# Nanobody mutations at the interface with a Salmonella alpha amylase C-terminal domain-containing protein

## Sequences and site

Target, an alpha amylase C-terminal domain-containing protein from Salmonella enterica: SNCIAFSRSGTEENPGCVVVLSNGDDGEKTLLLGDNYANKTWRDFLGNRNEHVVTNDQGEATFFCNAGSVSVWVIEDV

Starting nanobody (VHH): QVQLQESGGGLVQAGGSLRLSCAASGNSSSLILMGWYRQAPGKEREFVAAIFDDGITYYADSVKGRFTISRDNAKNTVYLQMNSLKPEDTAVYYCASRDLTYWGQGTQVTVSS

The two are predicted to dock like this:
């Protein structure tokens, strides 16, 4: 499987994002983003995925992307 | 906070071109991600194009090959060059950055046949 994920660090005024890529089957990755990203709601900026993702108290969540595609997750309530 | 102002819309004949602009103001930090959405009458707002601060772009399938997104990081401005316009491109076009909760008035694009 060719699935990778990474976060792009942000600032208070320009929050980061999470990118998930798959060059194969549907993909998922669990990321621990840290306390600053705890209890945040994330949505796919590209509209390829329609679900909300919510990070837990430690800033951890699982992010998905469609097969052979990409998702770009941003914090909805910035 | 960052404020986004769209401009450049108008009335154009099918096959024509328009160039939209979105100026970001407020905080002067470079925005990691900027993009365009659109909303046609009676439809939900849909993704059109996105560009990262390093120049990587993404497009909705319906606009690939016809629309080009670009940015000028020095001016915190993003552009959407729309070519080969079709009546189904008629919509209000909205600029978006970093989140999906605040929307301005947008800029109207009307494509007549």
């Amino acid at each position: 499987s060719n699935c990778i994920a990474f976060s792009r660090s942000g600032t208070e005024e320009n929050p980061g994002c999470v990118v998930v890529l798959s060059n194969g089957d549907d993909g998922e990755k669990t990321l621990l983003l840290g306390d600053n990203y705890a209890n945040k709601t994330w949505r796919d900026f590209l509209g390829n995925r329609n679900e909300h993702v919510v990070t837990n108290d430690q800033g951890e969540a699982t992010f998905f992307c469609n097969a052979g595609s990409v998702s770009v997750w941003v914090i909805e309530d910035v | 906070q960052v404020q986004l102002q769209e401009s450049g819309g108008g009335l154009v004949q099918a096959g024509g071109s328009l160039r939209l602009s979105c100026a970001a103001s407020g905080n002067s930090s470079s925005l990691i991600l900027m993009g365009w959405y659109r909303q046609a009458p009676g439809k939900e707002r849909e993704f059109v194009a996105a560009i990262f601060d390093d120049g990587i772009t993404y497009y909705a399938d319906s606009v690939k090959g016809r629309f080009t997104i670009s940015r000028d990081n020095a001016k915190n401005t993003v552009y959407l060059q729309m070519n080969s316009l079709k009546p189904e491109d008629t919509a209000v076009y909205y600029c978006a950055s970093r989140d999906l909760t605040y929307w301005g008035q947008g800029t109207q694009v009307t494509v007549s046949s």

Numbering is sequential along each chain and follows no antibody scheme. All structures and effects described here are model predictions, untested by experiment.

The target site combines a hydrophobic patch (Cys17, Phe45, Leu46, Val70 and Val72) with a polar flank formed by Arg8 and the loop carrying Glu13, Asn14 and Pro15. In the starting complex, the nanobody surrounds target Phe45 with framework and CDR side chains, while CDR1, the CDR2 aspartates and Arg98 of CDR3 face the flank. Each variant is made from, and compared with, the baseline: the best design so far, initially the starting nanobody.

## CDR1 and its CDR2 neighbours

The first variant combines Ser30→Arg, Gly35→Thr and Phe52→Tyr, and predicted binding is sharply reduced. In the baseline, Ser30 makes a backbone-mediated hydrogen bond with target Asn14, Gly35 grazes target Phe45, and Phe52 rests against target Arg8, Cys17 and Val72. The model cannot place the variant reliably. Crowding by threonine or burial of the tyrosine hydroxyl could be responsible, but the effects are not separable.

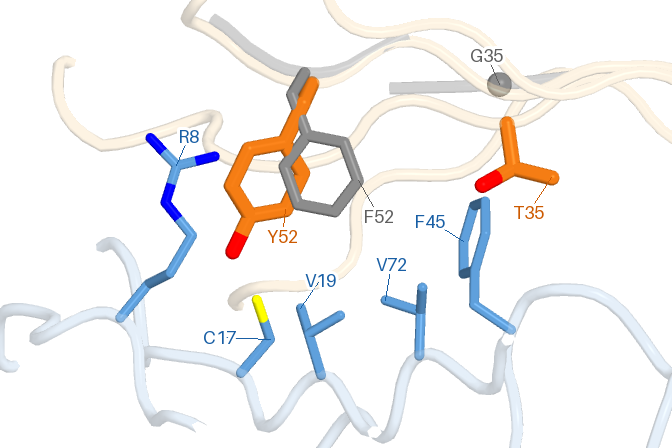
Phe52→Tyr and Gly35→Thr laid onto the baseline pose near target Arg8, Cys17, Phe45 and Val72, with old side chains gray, new ones orange and target residues blue. Throughout, dashed lines are the polar contacts of just the one model drawn; a bond that most other predictions lack is treated as absent in the text.

With Ser29→Phe, Ser30→Arg and Ile32→Leu, the nanobody underperforms in silico. Ser29 only brushes target Glu13, and neither Phe29 nor Arg30 finds a lasting partner, so the hydrogen bond from position 30 to target Asn14 disappears. Leu32 keeps isoleucine's contact with target Arg8 but trades Asn14 for Gly16 and Cys17. A weaker hold on the Asn14 loop is one possible explanation.

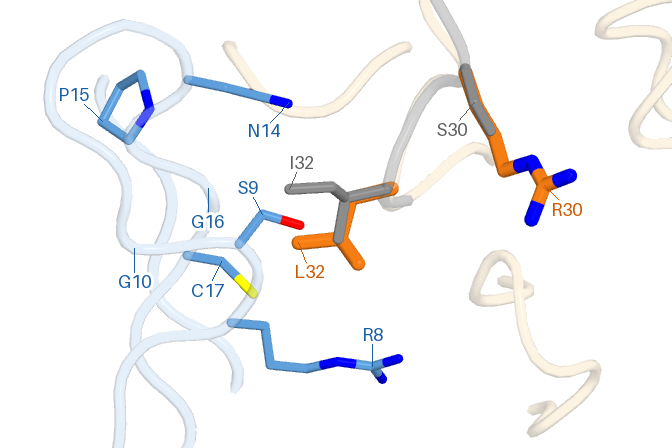
Ile32→Leu and Ser30→Arg beside target Arg8, Asn14, Gly16 and Cys17.

Ile32→Lys alone makes binding far less likely, by the model. Isoleucine lies against target Arg8 and Asn14, whereas the lysine variant has no dependable placement. Replacing a compact hydrophobic group with a positive charge beside an arginine is probably unfavorable.

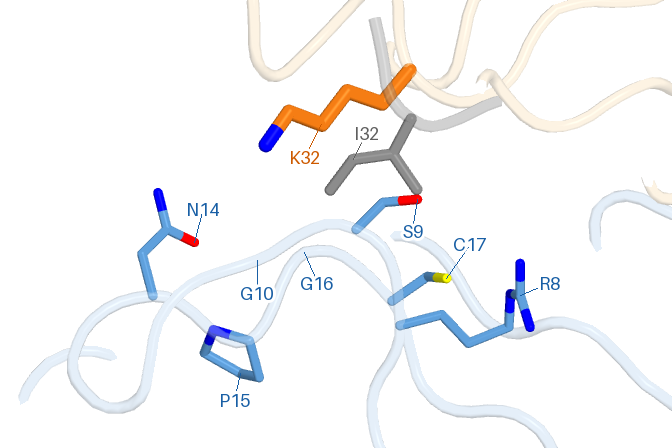
Ile32→Lys near target Arg8 and Asn14.

A variant carrying Leu31→Phe, Ile32→Ala and Tyr58→Phe is predicted to bind more weakly. Position 31 stays marginal to target Asn14, and Phe58 retains target Leu46 and Val70 while adding Val72. Ala32 loses target Arg8 and only skims Asn14, making the shortened side chain a plausible, though unisolated, cause.

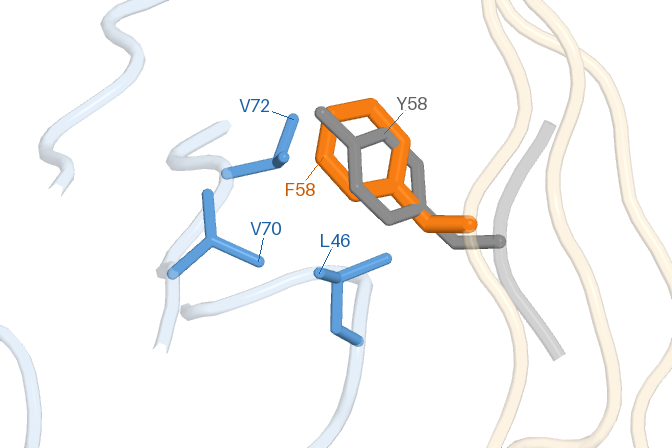
Tyr58→Phe against target Leu46, Val70 and Val72.

## CDR3 and the hydrophobic patch

Tyr102→Leu, in CDR3, reduces predicted binding. Neither side chain engages the target consistently, so the contacts leave this result unexplained.

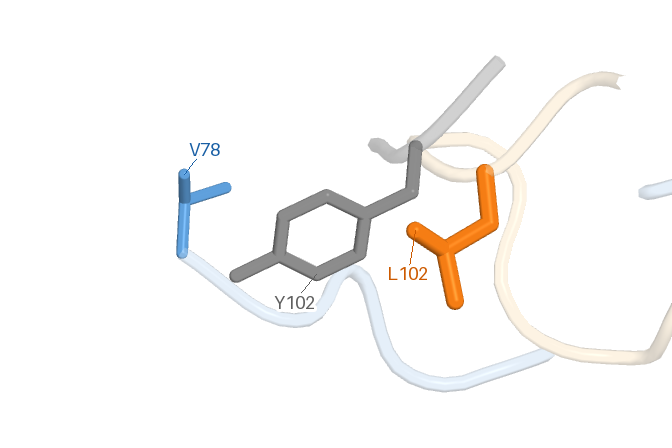
Tyr102→Leu with target Val78.

Together, Ala50→Tyr, Phe52→Trp and Leu100→Arg underperform by a wide margin in silico. Baseline Ala50 and Leu100 both touch target Phe45, and Phe52 covers target Cys17 and Val72. The variant's orientation is uncertain. All the replacements are larger and one is charged, which may be more than this closely fitted patch accepts.

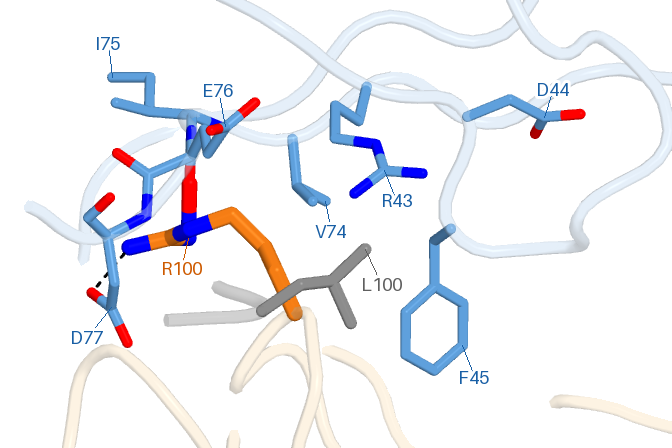
Leu100→Arg near target Phe45, Val74 and Glu76.

The combination of Phe52→Ile, Asp54→Ser and Tyr102→Asn is predicted to bind much more weakly, and no reliable complex emerges. It removes the aromatic ring over target Cys17 and Val72, the Asp54 salt bridge to target Arg8, and a tyrosine with no persistent contact. Any of these losses could contribute.

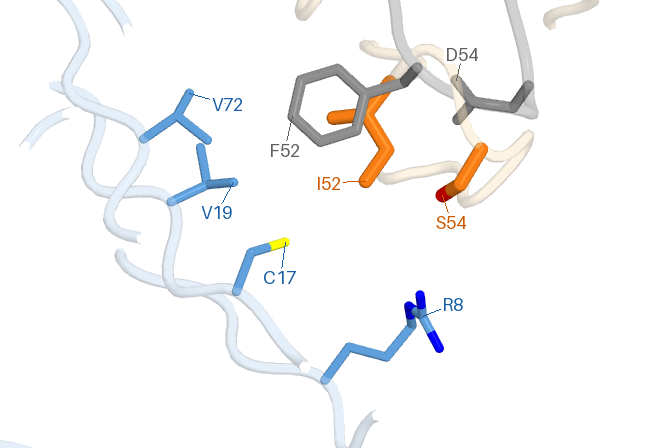
Phe52→Ile and Asp54→Ser near target Arg8, Cys17 and Val72.

For Leu100→Phe, predicted binding falls steeply. Leucine sits against target Phe45, while the phenylalanine variant cannot be positioned with confidence. Since both residues are hydrophobic, the ring's size and rigidity are the likely problem.

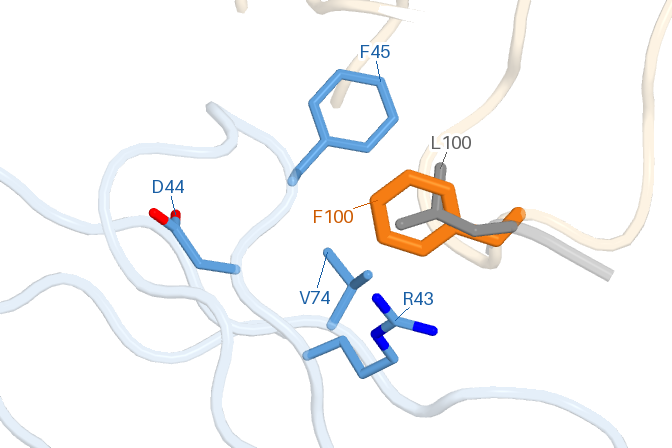
Leu100→Phe beside target Phe45 and Val74.

## Charged residues along the polar flank

Arg98→Tyr leaves the nanobody much less likely to bind, by the model. Baseline Arg98 donates a hydrogen bond to the backbone of target Glu13 and leans on Pro15. The variant has no well-defined binding mode, suggesting that tyrosine cannot replace arginine's flexible reach and charged donor group.

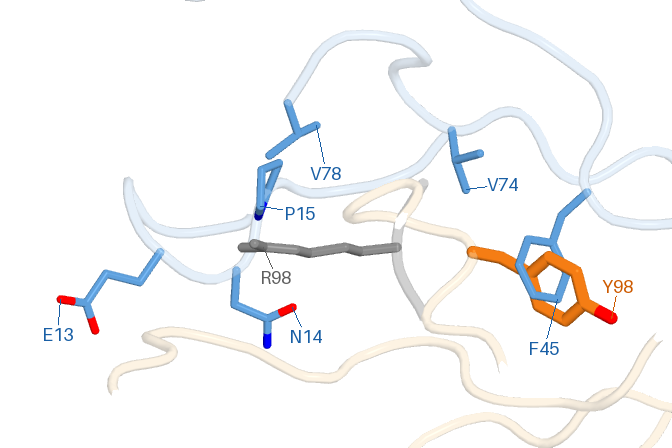
Arg98→Tyr laid onto the baseline pose near target Glu13, Asn14 and Pro15.

Asp53→Trp, in CDR2, greatly reduces predicted binding. Aspartate forms a salt bridge with target Arg8; with tryptophan, the model settles on no trustworthy arrangement. Lost charge pairing and added bulk may both matter.

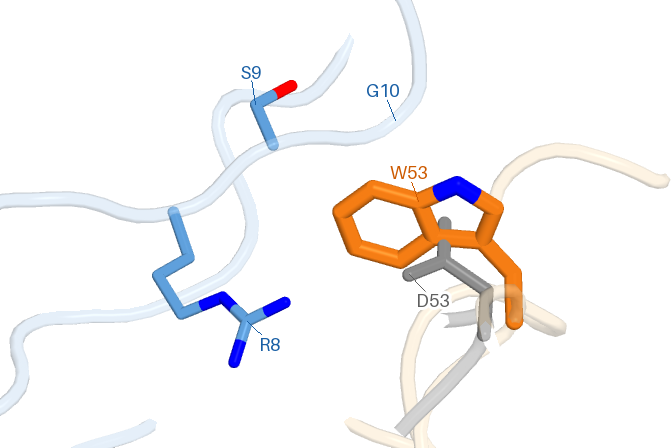
Asp53→Trp near target Arg8, Ser9 and Gly10.

## CDR1 and CDR3 around the patch

The variant with Leu33→Met, Met34→Val and Tyr58→Phe is predicted to bind far more weakly. In the baseline, Leu33 contacts target Phe45, Met34 lies at its fringe, and Tyr58 covers target Leu46 and Val70. The variant's placement is unreliable, so there are no new contacts to show why these conservative mutations cost so much.

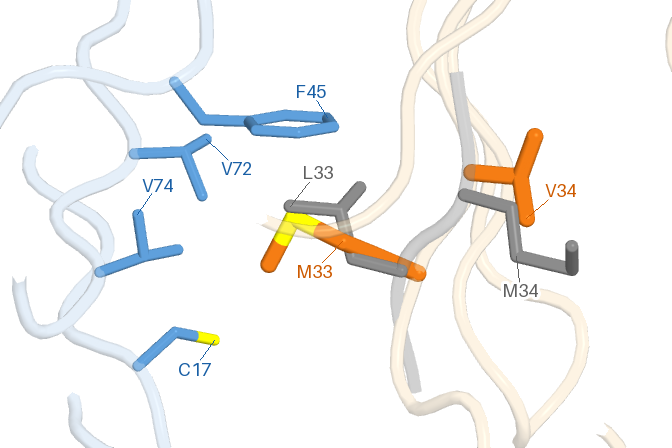
Leu33→Met and Met34→Val near target Phe45, Val72 and Val74.

Combining Ser30→Arg, Ile32→Leu and Asp99→Asn improves predicted binding, and this variant becomes the baseline. As before, Arg30 gives up the bond to target Asn14, and Leu32 meets target Arg8, Gly16 and Cys17. Asp99 only grazes target Val74 and Ile75, whereas Asn99 lies against the terminal Val78. Binder Tyr37 loses its side-chain contact with target Phe45.

The same mutations at 30 and 32 underperformed in silico alongside Ser29→Phe, so Asn99 may help, Phe29 may hurt, or both. Removing a negative charge near target Glu76 and Asp77 would be chemically reasonable.

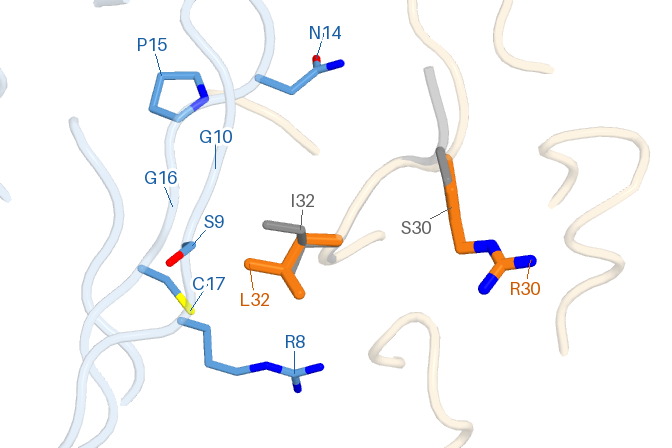
Ile32→Leu and Ser30→Arg near target Arg8, Gly16 and Cys17.

Leu33→Ile outperforms the new baseline in silico and is carried forward. Both isomers contact target Phe45, and the differences appear elsewhere. Binder Asn27 and Ser29 gain backbone-mediated hydrogen bonds with target Asn14, and Arg30 reaches target Thr11. Meanwhile, Leu32 leaves target Cys17, Arg98 loses its bond to target Glu13, and Asn99 moves off target Val78. The β-branched side chain may seat CDR1 better against the target loop.

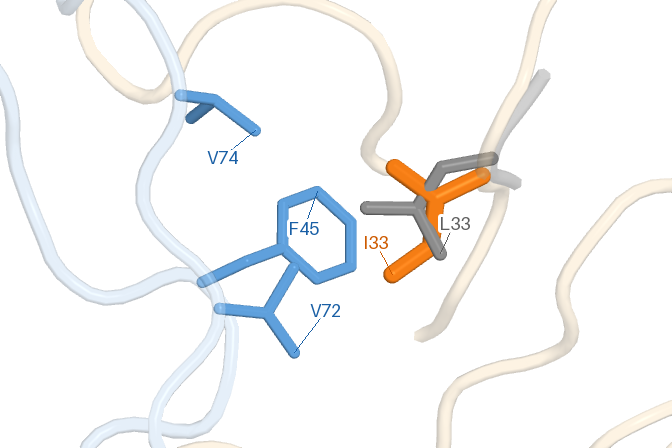
Leu33→Ile beside target Phe45, Val72 and Val74.

## Position 98 and the Arg8 salt bridge

On this background, Arg98→Tyr sharply reduces predicted binding. Arginine here hydrogen-bonds to target Asn14 and the Val78 backbone. Tyrosine contacts target Asn14, Pro15, Gly16, Val74, Ile75 and Val78, with hydrogen bonds to the Gly16 and Ile75 backbones. However, binder Asn27 and Ser29 lose their bonds to target Asn14, and Arg30 leaves target Thr11. The ring's extensive contacts seem to come at the expense of CDR1.

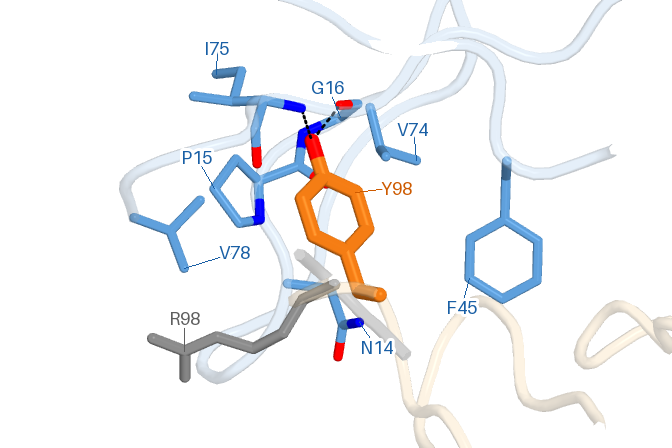
Arg98→Tyr among target Asn14, Pro15, Gly16, Ile75 and Val78.

With Asp53→Glu, the model rates binding as far less likely. The salt bridge to target Arg8 dwindles to a glancing contact, and binder Asn27 and Ser29 lose their bonds to target Asn14. Because glutamate preserves the charge, the position appears to need aspartate's shorter reach as well.

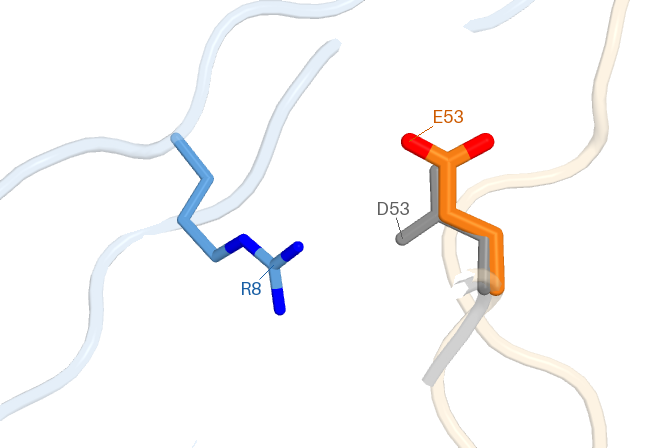
Asp53→Glu beside target Arg8.

Gly35→Ser, Asp53→Glu and Ala96→Val together are predicted to bind much more weakly, with no credible placement. Gly35 and Ala96 border target Phe45, where extra bulk may crowd the ring. Glu53 is already very costly alone, however, so their share is unknown.

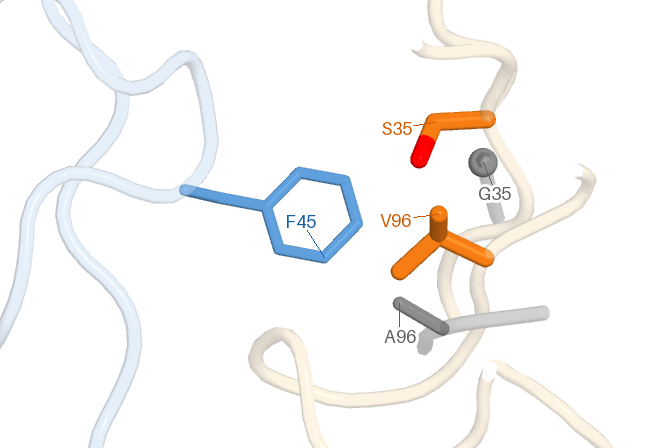
Gly35→Ser and Ala96→Val around target Phe45.

Arg98→Trp underperforms heavily in silico. Tryptophan touches target Pro15 and Asp77 but replaces none of arginine's hydrogen bonds. Binder Asn27 loses its bond to target Asn14, and Leu100 its backbone pairing with target Glu76. As with tyrosine, a rigid ring seems to disturb the surrounding polar network.

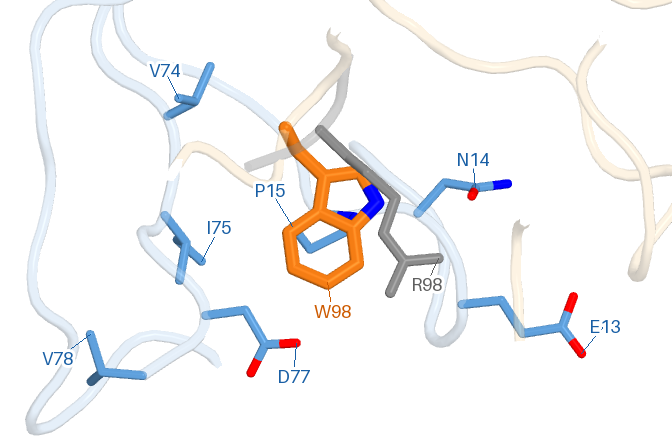
Arg98→Trp near target Pro15, Asp77 and Val78.

## The CDR1 loop

The reversion Leu32→Ile leaves predicted binding essentially unchanged, and Leu32 is kept. Isoleucine retains target Arg8 but not Gly16. Binder Phe52 shifts from target Arg8 toward Val19, and Phe47 loses contact with target Phe45. Either branched hydrophobic residue appears adequate here.

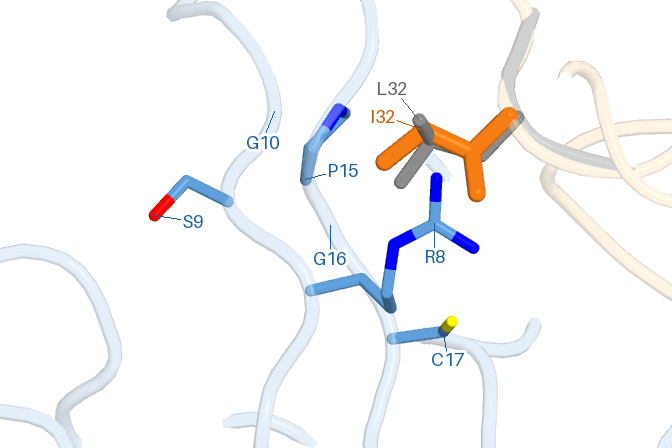
Leu32→Ile near target Arg8 and Gly16.

The Ser28→Thr variant is predicted to bind more tightly and is adopted. Both residues only skim target Asn14, so the benefit is probably indirect, perhaps through loop shape. Binder Gln1 gains a backbone-mediated hydrogen bond with target Glu13, and Ile33 reaches target Val72. Less favorably, Arg30 approaches the like-charged target Arg8, Phe52 loses contact with that arginine, and Arg98 loses its bond to the target Val78 backbone.

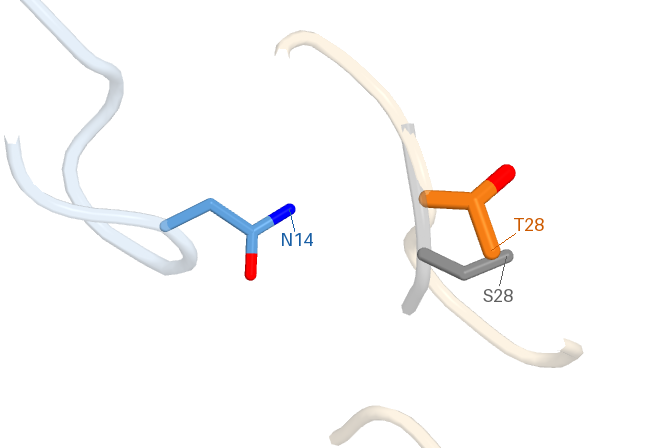
Ser28→Thr beside target Asn14.

## The resulting complex

The best design overall carries Ser28→Thr, Ser30→Arg, Ile32→Leu, Leu33→Ile and Asp99→Asn. Its predicted binding is greatly improved over the starting nanobody, and its interface is modelled with confidence.

Final sequence: QVQLQESGGGLVQAGGSLRLSCAASGNTSRLLIMGWYRQAPGKEREFVAAIFDDGITYYADSVKGRFTISRDNAKNTVYLQMNSLKPEDTAVYYCASRNLTYWGQGTQVTVSS

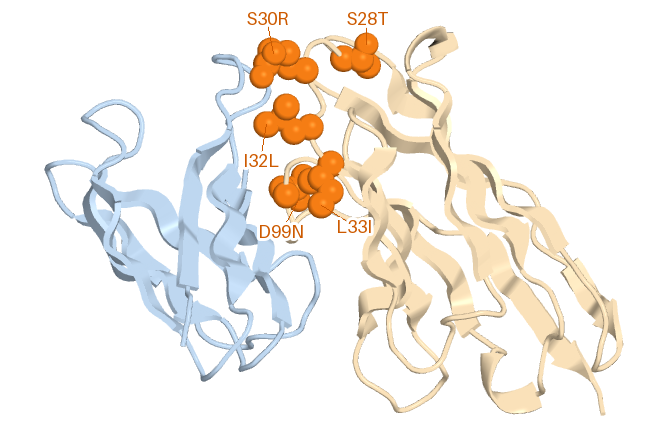
The whole final complex, with the target pale blue, the binder pale orange and side chains that differ from the start as orange spheres.

## What the predictions favor

The predictions favor a close-fitting hydrophobic surround for target Phe45, supplied by binder Ile33, Phe47, Ala50, Ala96 and Leu100, with Tyr37 bonding to its backbone. Binder Phe52 and Tyr58 extend the cover over target Cys17, Val72, Leu46 and Val70. Isoleucine is preferred to leucine at 33, and leucine to phenylalanine at 100. Variants enlarging 35, 50 or 96 or replacing Phe52 are all disfavored, though each carries other mutations too.

Along the polar flank, the model prefers Asp53 opposite target Arg8, leucine or isoleucine at 32, and Arg98 bonding to target Glu13 and Asn14. Higher-ranking designs also hold that loop through binder Asn27 and Ser29, with threonine preferred to serine at 28. At the target's acidic C-terminus, the final design places neutral Asn99 against target Asp77 and Val78, pairs the Leu100 and Thr101 backbones with target Glu76, and rests Tyr102 on target Asp77.

The mutations to avoid, by these predictions, are lysine at 32, glutamate or tryptophan at 53, phenylalanine at 100, leucine at 102, and tyrosine or tryptophan at 98, even when the ring adds contacts of its own.